Engineering an antibody Fv against a copper-binding protein

The target is a copper-binding protein with the sequence: MKTYLKPLLAALALTATPTLPALAHHSYSMFDMNKMIELKATVTRFKWQNPHAFIEADVAIPNGTEHWAIEMTSPNNLIQSGWKRTSLKPGDKVTLYVHPLRSGARGGSYAGVRFADGSTLGEVK

The starting Fv, numbered sequentially along each chain, is: VH: EVQLVESGGGLVQPGGSLRLSCAASGFTFSDYLMHWVRQAPGKGLEWVAVVNPDLGSTNYADSVKGRFTISADTSKNTAYLQMNSLRAEDTAVYYCSRGPGLFGGYFAYWGQGTLVTVSS VL: DIQMTQSPSSLSASVGDRVTITCRASQDIFSFLAWYQQKPGKAPKLLIYSADSLQSGVPSRFSGSRSGTDFTLTISSLQPEDFATYYCQQLDYLTSGSTFGQGTKVEIK

Backbone model:
Amino acid sequence: MKTYLKPLLAALALTATPTLPALAHHSYSMFDMNKMIELKATVTRFKWQNPHAFIEADVAIPNGTEHWAIEMTSPNNLIQSGWKRTSLKPGDKVTLYVHPLRSGARGGSYAGVRFADGSTLGEVK
Amino acid sequence: EVQLVESGGGLVQPGGSLRLSCAASGFTFSDYLMHWVRQAPGKGLEWVAVVNPDLGSTNYADSVKGRFTISADTSKNTAYLQMNSLRAEDTAVYYCSRGPGLFGGYFAYWGQGTLVTVSS
Amino acid sequence: DIQMTQSPSSLSASVGDRVTITCRASQDIFSFLAWYQQKPGKAPKLLIYSADSLQSGVPSRFSGSRSGTDFTLTISSLQPEDFATYYCQQLDYLTSGSTFGQGTKVEIK
Repeated sequence: MKTYLKPLLAALALTATPTLPALAHHSYSMFDMNKMIELKATVTRFKWQNPHAFIEADVAIPNGTEHWAIEMTSPNNLIQSGWKRTSLKPGDKVTLYVHPLRSGARGGSYAGVRFADGSTLGEVK
Repeated sequence: EVQLVESGGGLVQPGGSLRLSCAASGFTFSDYLMHWVRQAPGKGLEWVAVVNPDLGSTNYADSVKGRFTISADTSKNTAYLQMNSLRAEDTAVYYCSRGPGLFGGYFAYWGQGTLVTVSS
Repeated sequence: DIQMTQSPSSLSASVGDRVTITCRASQDIFSFLAWYQQKPGKAPKLLIYSADSLQSGVPSRFSGSRSGTDFTLTISSLQPEDFATYYCQQLDYLTSGSTFGQGTKVEIK
């Protein structure tokens, strides 16, 4: 049986409160930090901004592609981890390692990347 | 074949309660989010609620928070919408739809709808 | 919350015309937008998912595009069977909550 974050969302929804965006919280409660998935992806946008950078990418699936949005930390934290504004551009083919959203939406928290030249940043496996 | 069949609609007085069911077949139920969407007569589509049958997580439109409860029973491949404190503005056709799953998907599959009328 | 502003609310066009319907999101929703067609008395039918991906079985005259928070459904050559109401829908990245646009009724002259 999977270990799940019992929905803080479900409890809050019974109280008629808005969902987690109102918490302004980047806790890993929304992400399944016990899971890491590998995504073969083509970058469509590298959004370098505060408070979070994002990788948008088309991920290969059996019958085509599917758009994903991958949340990262702030640009300052990413620079300390070896990232630059120019580390990704549209069209780059990468392997992304992400902690998926518990909701099942097509997104996750960045953990690592393997670039086309084989170089890596973060956690890769 | 993917099939979704809503039931439980009917006439109910304001302040009353009603429980809708969405019986699902043709897919692994726990792999997909299940949604309710409603449409008042002559009006547009309004999203109501979502449940993840595997994790139990839920979310609701502001218009129904505190009054409606969505749930799923994976042993019966069925999603439910418990509607309490009903108001005239809740009058609508209620659809269930299969949302995103492990391999993508938007709302590609919808039931036929079940009519809820809230009237004195 | 995320608001979807859909325009126009209605339009009339002739068979063969190019028809364009737009939705604007109040904030960045990435490509998490779908387009639906609905005919009277029927459930909605998915046309486009992930902003620009054509659903299986949908005619290629339908297409979707994204520019920032502006999303467009295009019917390249309107057919008589395209008389319907069209809705955009965003799917919230974090919560899987959703919002529909108010709809666009397409009438064929």

All structures and binding effects here are model predictions, and experiments might show something different.

The first design combines H:Gly104→Asp + L:Tyr93→Phe (H: and L: mark the antibody's heavy and light chains; target residues have no prefix). There is reason to expect much weaker binding than for the starting Fv, which remains the baseline. The backbone of H:Gly104 hydrogen-bonds to Glu66, while L:Tyr93 lies against Phe54, Ala69, Leu101 and Gly107 and hydrogen-bonds to the target backbone. The variant cannot be placed reliably. Repulsion from Glu66 and loss of the tyrosine hydroxyl are both plausible causes.

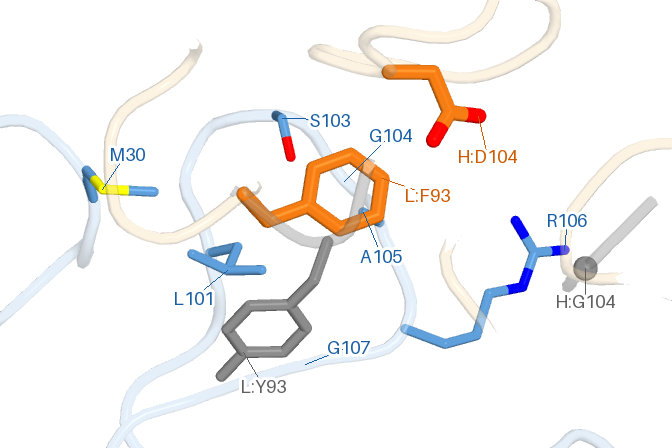
L:Tyr93→Phe + H:Gly104→Asp, with old side chains in gray, new ones in orange, and target residues, including Leu101, Arg106 and Gly107, in blue. Each close-up shows one of several predicted models, with close polar atoms joined by dashes; the text goes by what most predictions agree on, which may be fewer bonds.

L:Phe30→Met appears detrimental to predicted binding. The original ring rests on Phe54, Glu56 and Ala69, all in target strands, and the variant has no dependable pose. Methionine is also hydrophobic, so the loss suggests that this surface prefers a flat, rigid ring to a flexible chain.

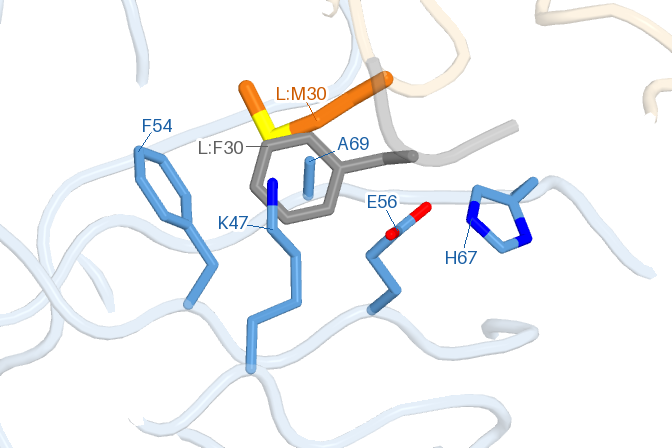
L:Phe30→Met with target residues Phe54, Glu56 and Ala69.

The pair H:Gly104→Gln + H:Gly105→Asn is predicted to fall far short of the baseline. Both glycines sit by Glu66, the second only grazing it. The new arrangement is uncertain, but side chains may crowd this part of CDR-H3 or prevent a turn that glycine allows.

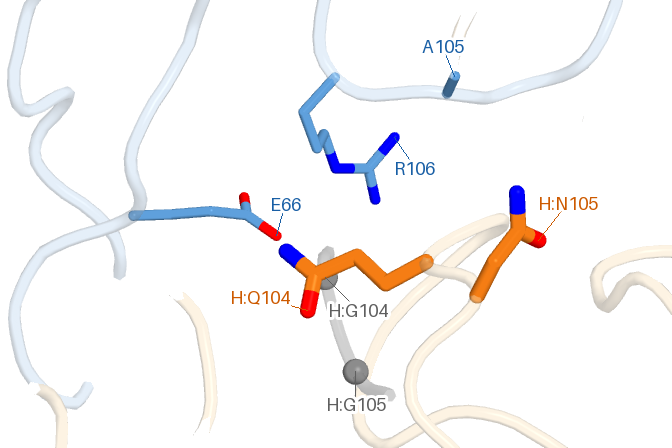
H:Gly104→Gln + H:Gly105→Asn overlaid on the earlier pose, with target residues Glu66, Ala105 and Arg106.

There is reason to expect that H:Ser57→Leu + H:Gly101→Trp makes binding much weaker. H:Ser57 has no lasting contact, whereas the backbone of H:Gly101 hydrogen-bonds to Arg106. A bulky indole could disrupt that close approach, although no trustworthy complex emerges and neither change is tested alone.

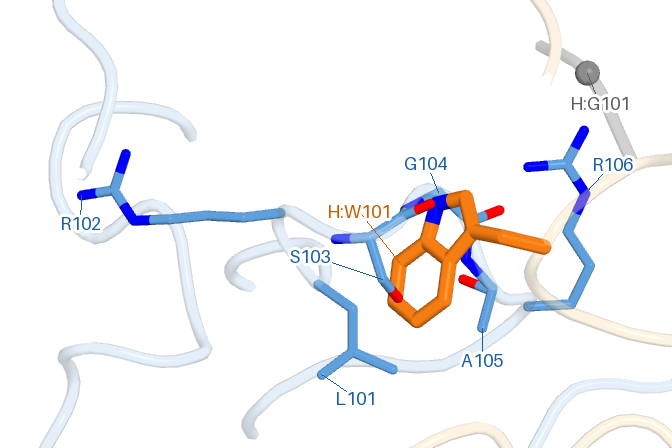
H:Gly101→Trp overlaid on the earlier pose, with target residues Leu101 through Arg106.

L:Phe30→Trp + L:Phe32→Ile + L:Tyr93→Gln appears highly detrimental in the model, leaving the binding mode unresolved. The original rings gather around Ala69, with L:Phe32 also meeting His67 and Arg106. Enlarging one ring and removing the others probably spoils their shared fit.

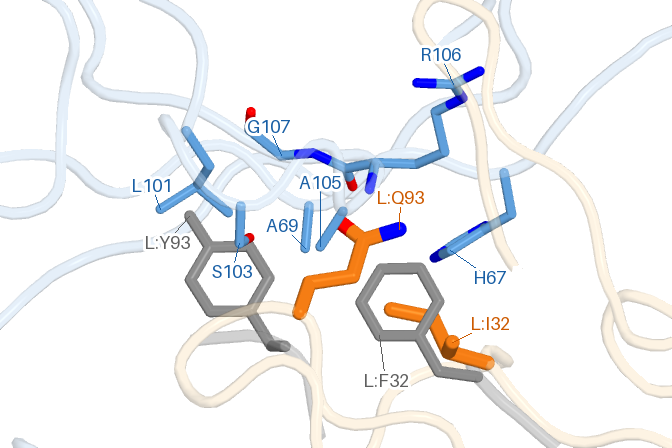
L:Tyr93→Gln + L:Phe32→Ile overlaid on the earlier pose, with target residues His67, Ala69, Leu101 and Arg106.

With L:Phe32→Asn + L:Leu94→Phe, the design is predicted to underperform the baseline by a wide margin. A small polar amide replaces the ring against His67 and Ala69, and a larger residue replaces the leucine against helical Met30. Without a reliable structure, lost packing and crowding both remain possible explanations.

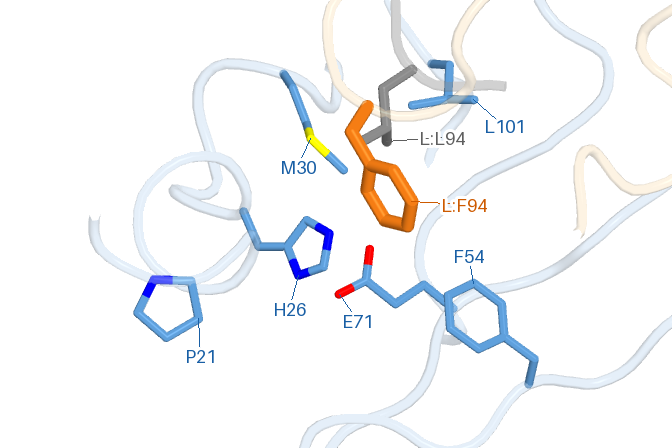
L:Leu94→Phe with target residues Pro21, His26, Met30 and Phe54.

There is reason to expect that H:Leu102→Val + L:Ser53→Arg makes binding stronger, and this design becomes the baseline. The pose shifts, though valine, like the leucine before it, only brushes the loop around Arg106. L:Ser53 has no consistent partner, but the longer arginine hydrogen-bonds to Thr65, including its backbone, and lies against His67. This added reach may explain the gain, but the changes are not separated.

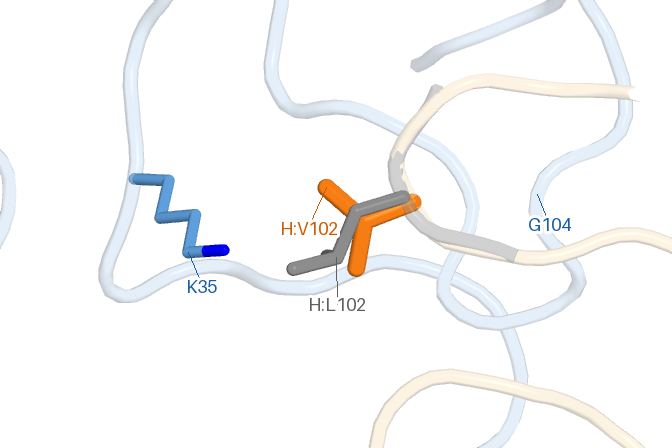
H:Leu102→Val, with the earlier binder overlaid on the new pose, and target residues Lys35 and Gly104.

H:Pro100→Val + H:Gly104→Ser + L:Phe30→Ser appears very harmful to computed binding. In the baseline, H:Pro100 and H:Gly104 only skim the loop from Ser103 to Arg106, while L:Phe30 still covers Phe54, Glu56 and Ala69. The new contacts are unclear, but serine is unlikely to replace that ring, and exchanging proline and glycine may reshape CDR-H3.

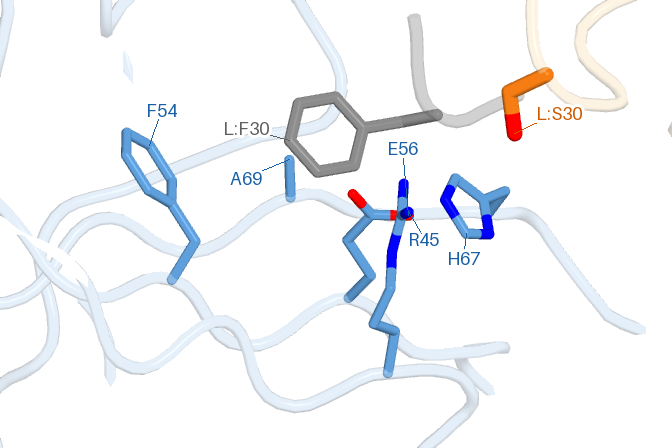
L:Phe30→Ser with target residues Phe54, Glu56 and Ala69.

The single change L:Asp28→Arg stands far below the baseline in predicted binding. The aspartate forms salt bridges with Arg45 and Lys47, despite the like charge of nearby Glu56. The variant finds no convincing pose, probably because reversing the charge turns those attractions into repulsion.

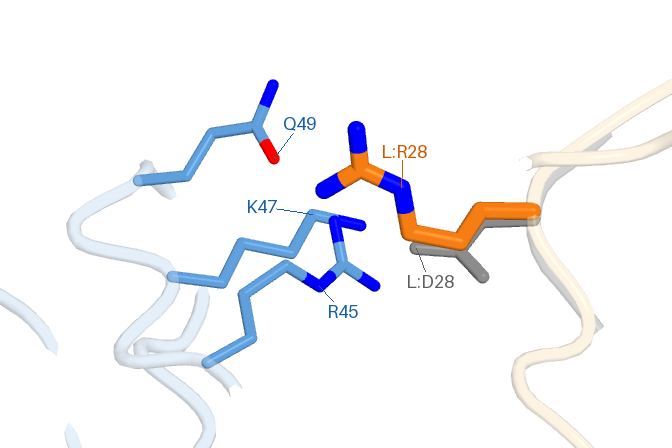
L:Asp28→Arg overlaid on the earlier pose, with target residues Arg45, Lys47 and Gln49.

There is reason to expect that L:Asp28→Gly + L:Phe32→Glu + L:Leu94→Phe weakens binding greatly. Glycine cannot keep the salt bridges, glutamate puts a charge where a ring meets Ala69 and Arg106, and phenylalanine adds bulk by Met30. Any of these could contribute, and the modelled complex is too uncertain to distinguish them.

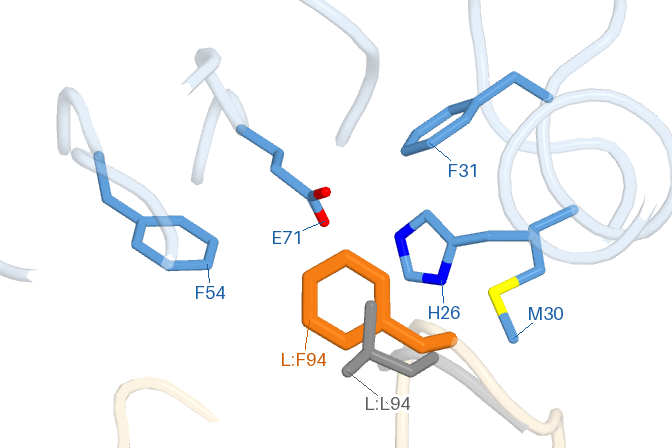
L:Leu94→Phe overlaid on the earlier pose, with target residues His26, Met30 and Phe31.

H:Tyr106→Glu appears beneficial to predicted binding and is carried into the baseline. The tyrosine makes no sustained contact, whereas glutamate forms a salt bridge with the target's Arg106. The pose also shifts, and L:Asp52 settles against His67. The likely source of the gain is a complementary charge at a previously unengaged position.

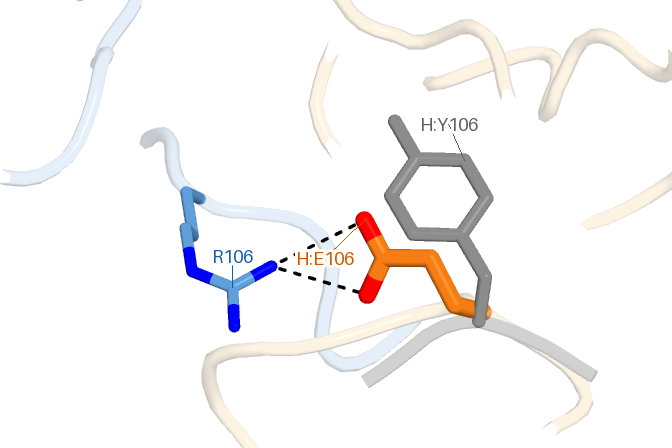
H:Tyr106→Glu with target residue Arg106.

H:Phe103→Tyr is predicted roughly to match the baseline, which stays as it is. The phenylalanine makes only glancing contact with the target's Gly104 and Arg106, and tyrosine finds no stable partner. In this setting, the added hydroxyl seems to have little to do.

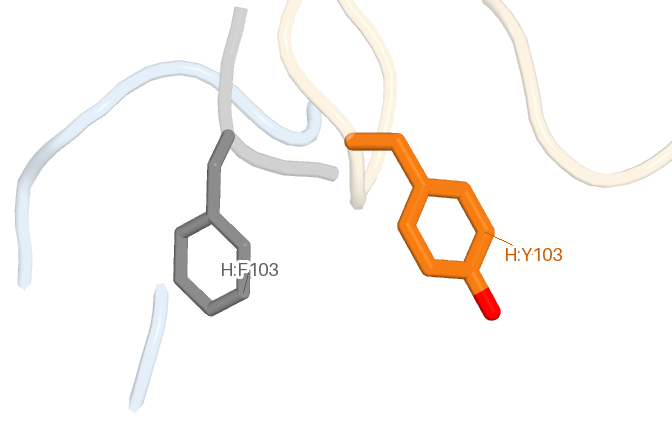
H:Phe103→Tyr, with the earlier binder overlaid on the new pose and no target residue near enough to draw.

There is reason to expect that H:Leu33→Phe + H:Ser57→Tyr + H:Phe103→Tyr strengthens binding, and all three changes enter the baseline. Where H:Leu33 meets only Ser103, phenylalanine spreads over Ser103, Gly104 and Ala105. H:Tyr57 reaches Ser103, which the serine does not hold, and H:Tyr103 now rests on Pro62.

As the pose shifts, H:Asn52 hydrogen-bonds to the backbone of Ser103, and the backbones of H:Gly104 and L:Ser31 hydrogen-bond to Glu66 and His67, respectively. In exchange, L:Phe32 leaves Arg106 and L:Asp52 leaves His67. Broad rings plausibly suit the small residues of the Ser103 loop. Since H:Phe103→Tyr is about neutral alone, the gain seems to need at least one of its companions.

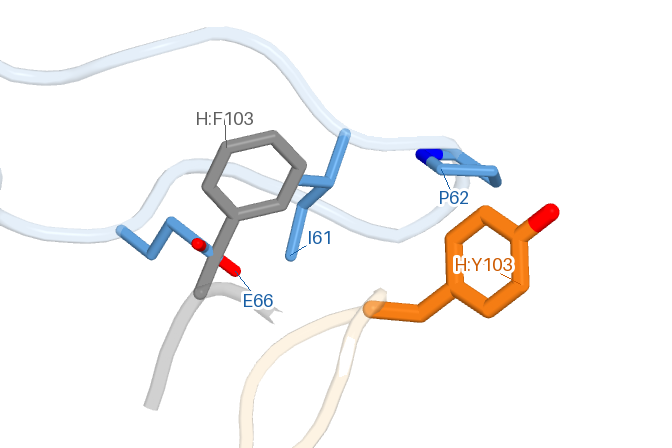
H:Phe103→Tyr, with the earlier binder overlaid on the new pose, and target residues Ile61, Pro62 and Glu66.

H:Val102→Thr appears inconsequential for predicted binding and is not kept. Both similarly shaped side chains just graze Ile61 and Glu66, so polarity probably matters little here. L:Phe30 gains contact with His67, without evident benefit.

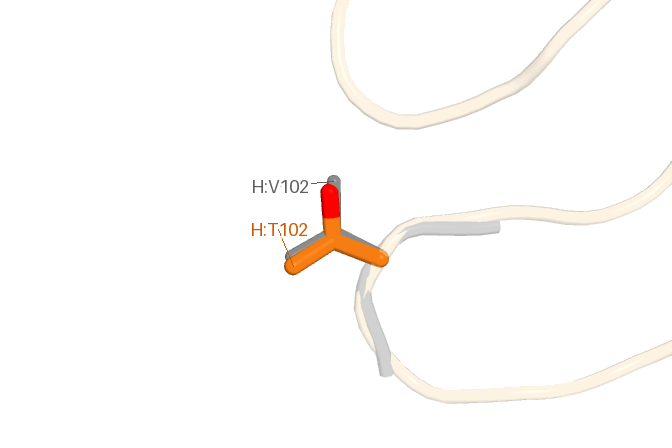
H:Val102→Thr, with no target residue near enough to draw.

The best design overall carries H:Leu33→Phe + H:Ser57→Tyr + H:Leu102→Val + H:Phe103→Tyr + H:Tyr106→Glu + L:Ser53→Arg. It is predicted to bind far better than the starting Fv, with a confidently modelled interface.

Its sequence is: VH: EVQLVESGGGLVQPGGSLRLSCAASGFTFSDYFMHWVRQAPGKGLEWVAVVNPDLGYTNYADSVKGRFTISADTSKNTAYLQMNSLRAEDTAVYYCSRGPGVYGGEFAYWGQGTLVTVSS VL: DIQMTQSPSSLSASVGDRVTITCRASQDIFSFLAWYQQKPGKAPKLLIYSADRLQSGVPSRFSGSRSGTDFTLTISSLQPEDFATYYCQQLDYLTSGSTFGQGTKVEIK

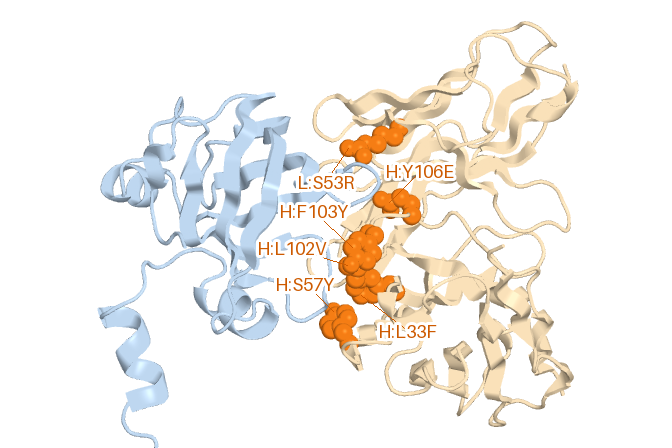
The whole final complex, with the target in pale blue, the binder in pale orange, and side chains that differ from the start as orange spheres.

Against this target, the predictions favor an aromatic core of L:Phe30, L:Phe32 and L:Tyr93 on the strands around Ala69, with L:Leu94 beside Met30. Around it they favor complementary charges: L:Asp28 for Arg45 and Lys47, H:Glu106 for Arg106, framework L:Arg66 for Glu56, and L:Arg53, which pairs with Asp58 in the final complex. Rings at H:33, H:57 and H:103, favored as a group, cover the loops at Ser103 and Pro62.

The predictions argue most directly against a positive charge at L:28 and against trading the L:30 ring for methionine. They also disfavor replacing H:Gly101, H:Gly104 or H:Gly105, altering L:Phe32 or L:Tyr93, and putting phenylalanine at L:94, though that evidence comes only from combined changes. The favored approach is to preserve the core and give nearby, underused positions side chains that reach and complement the target.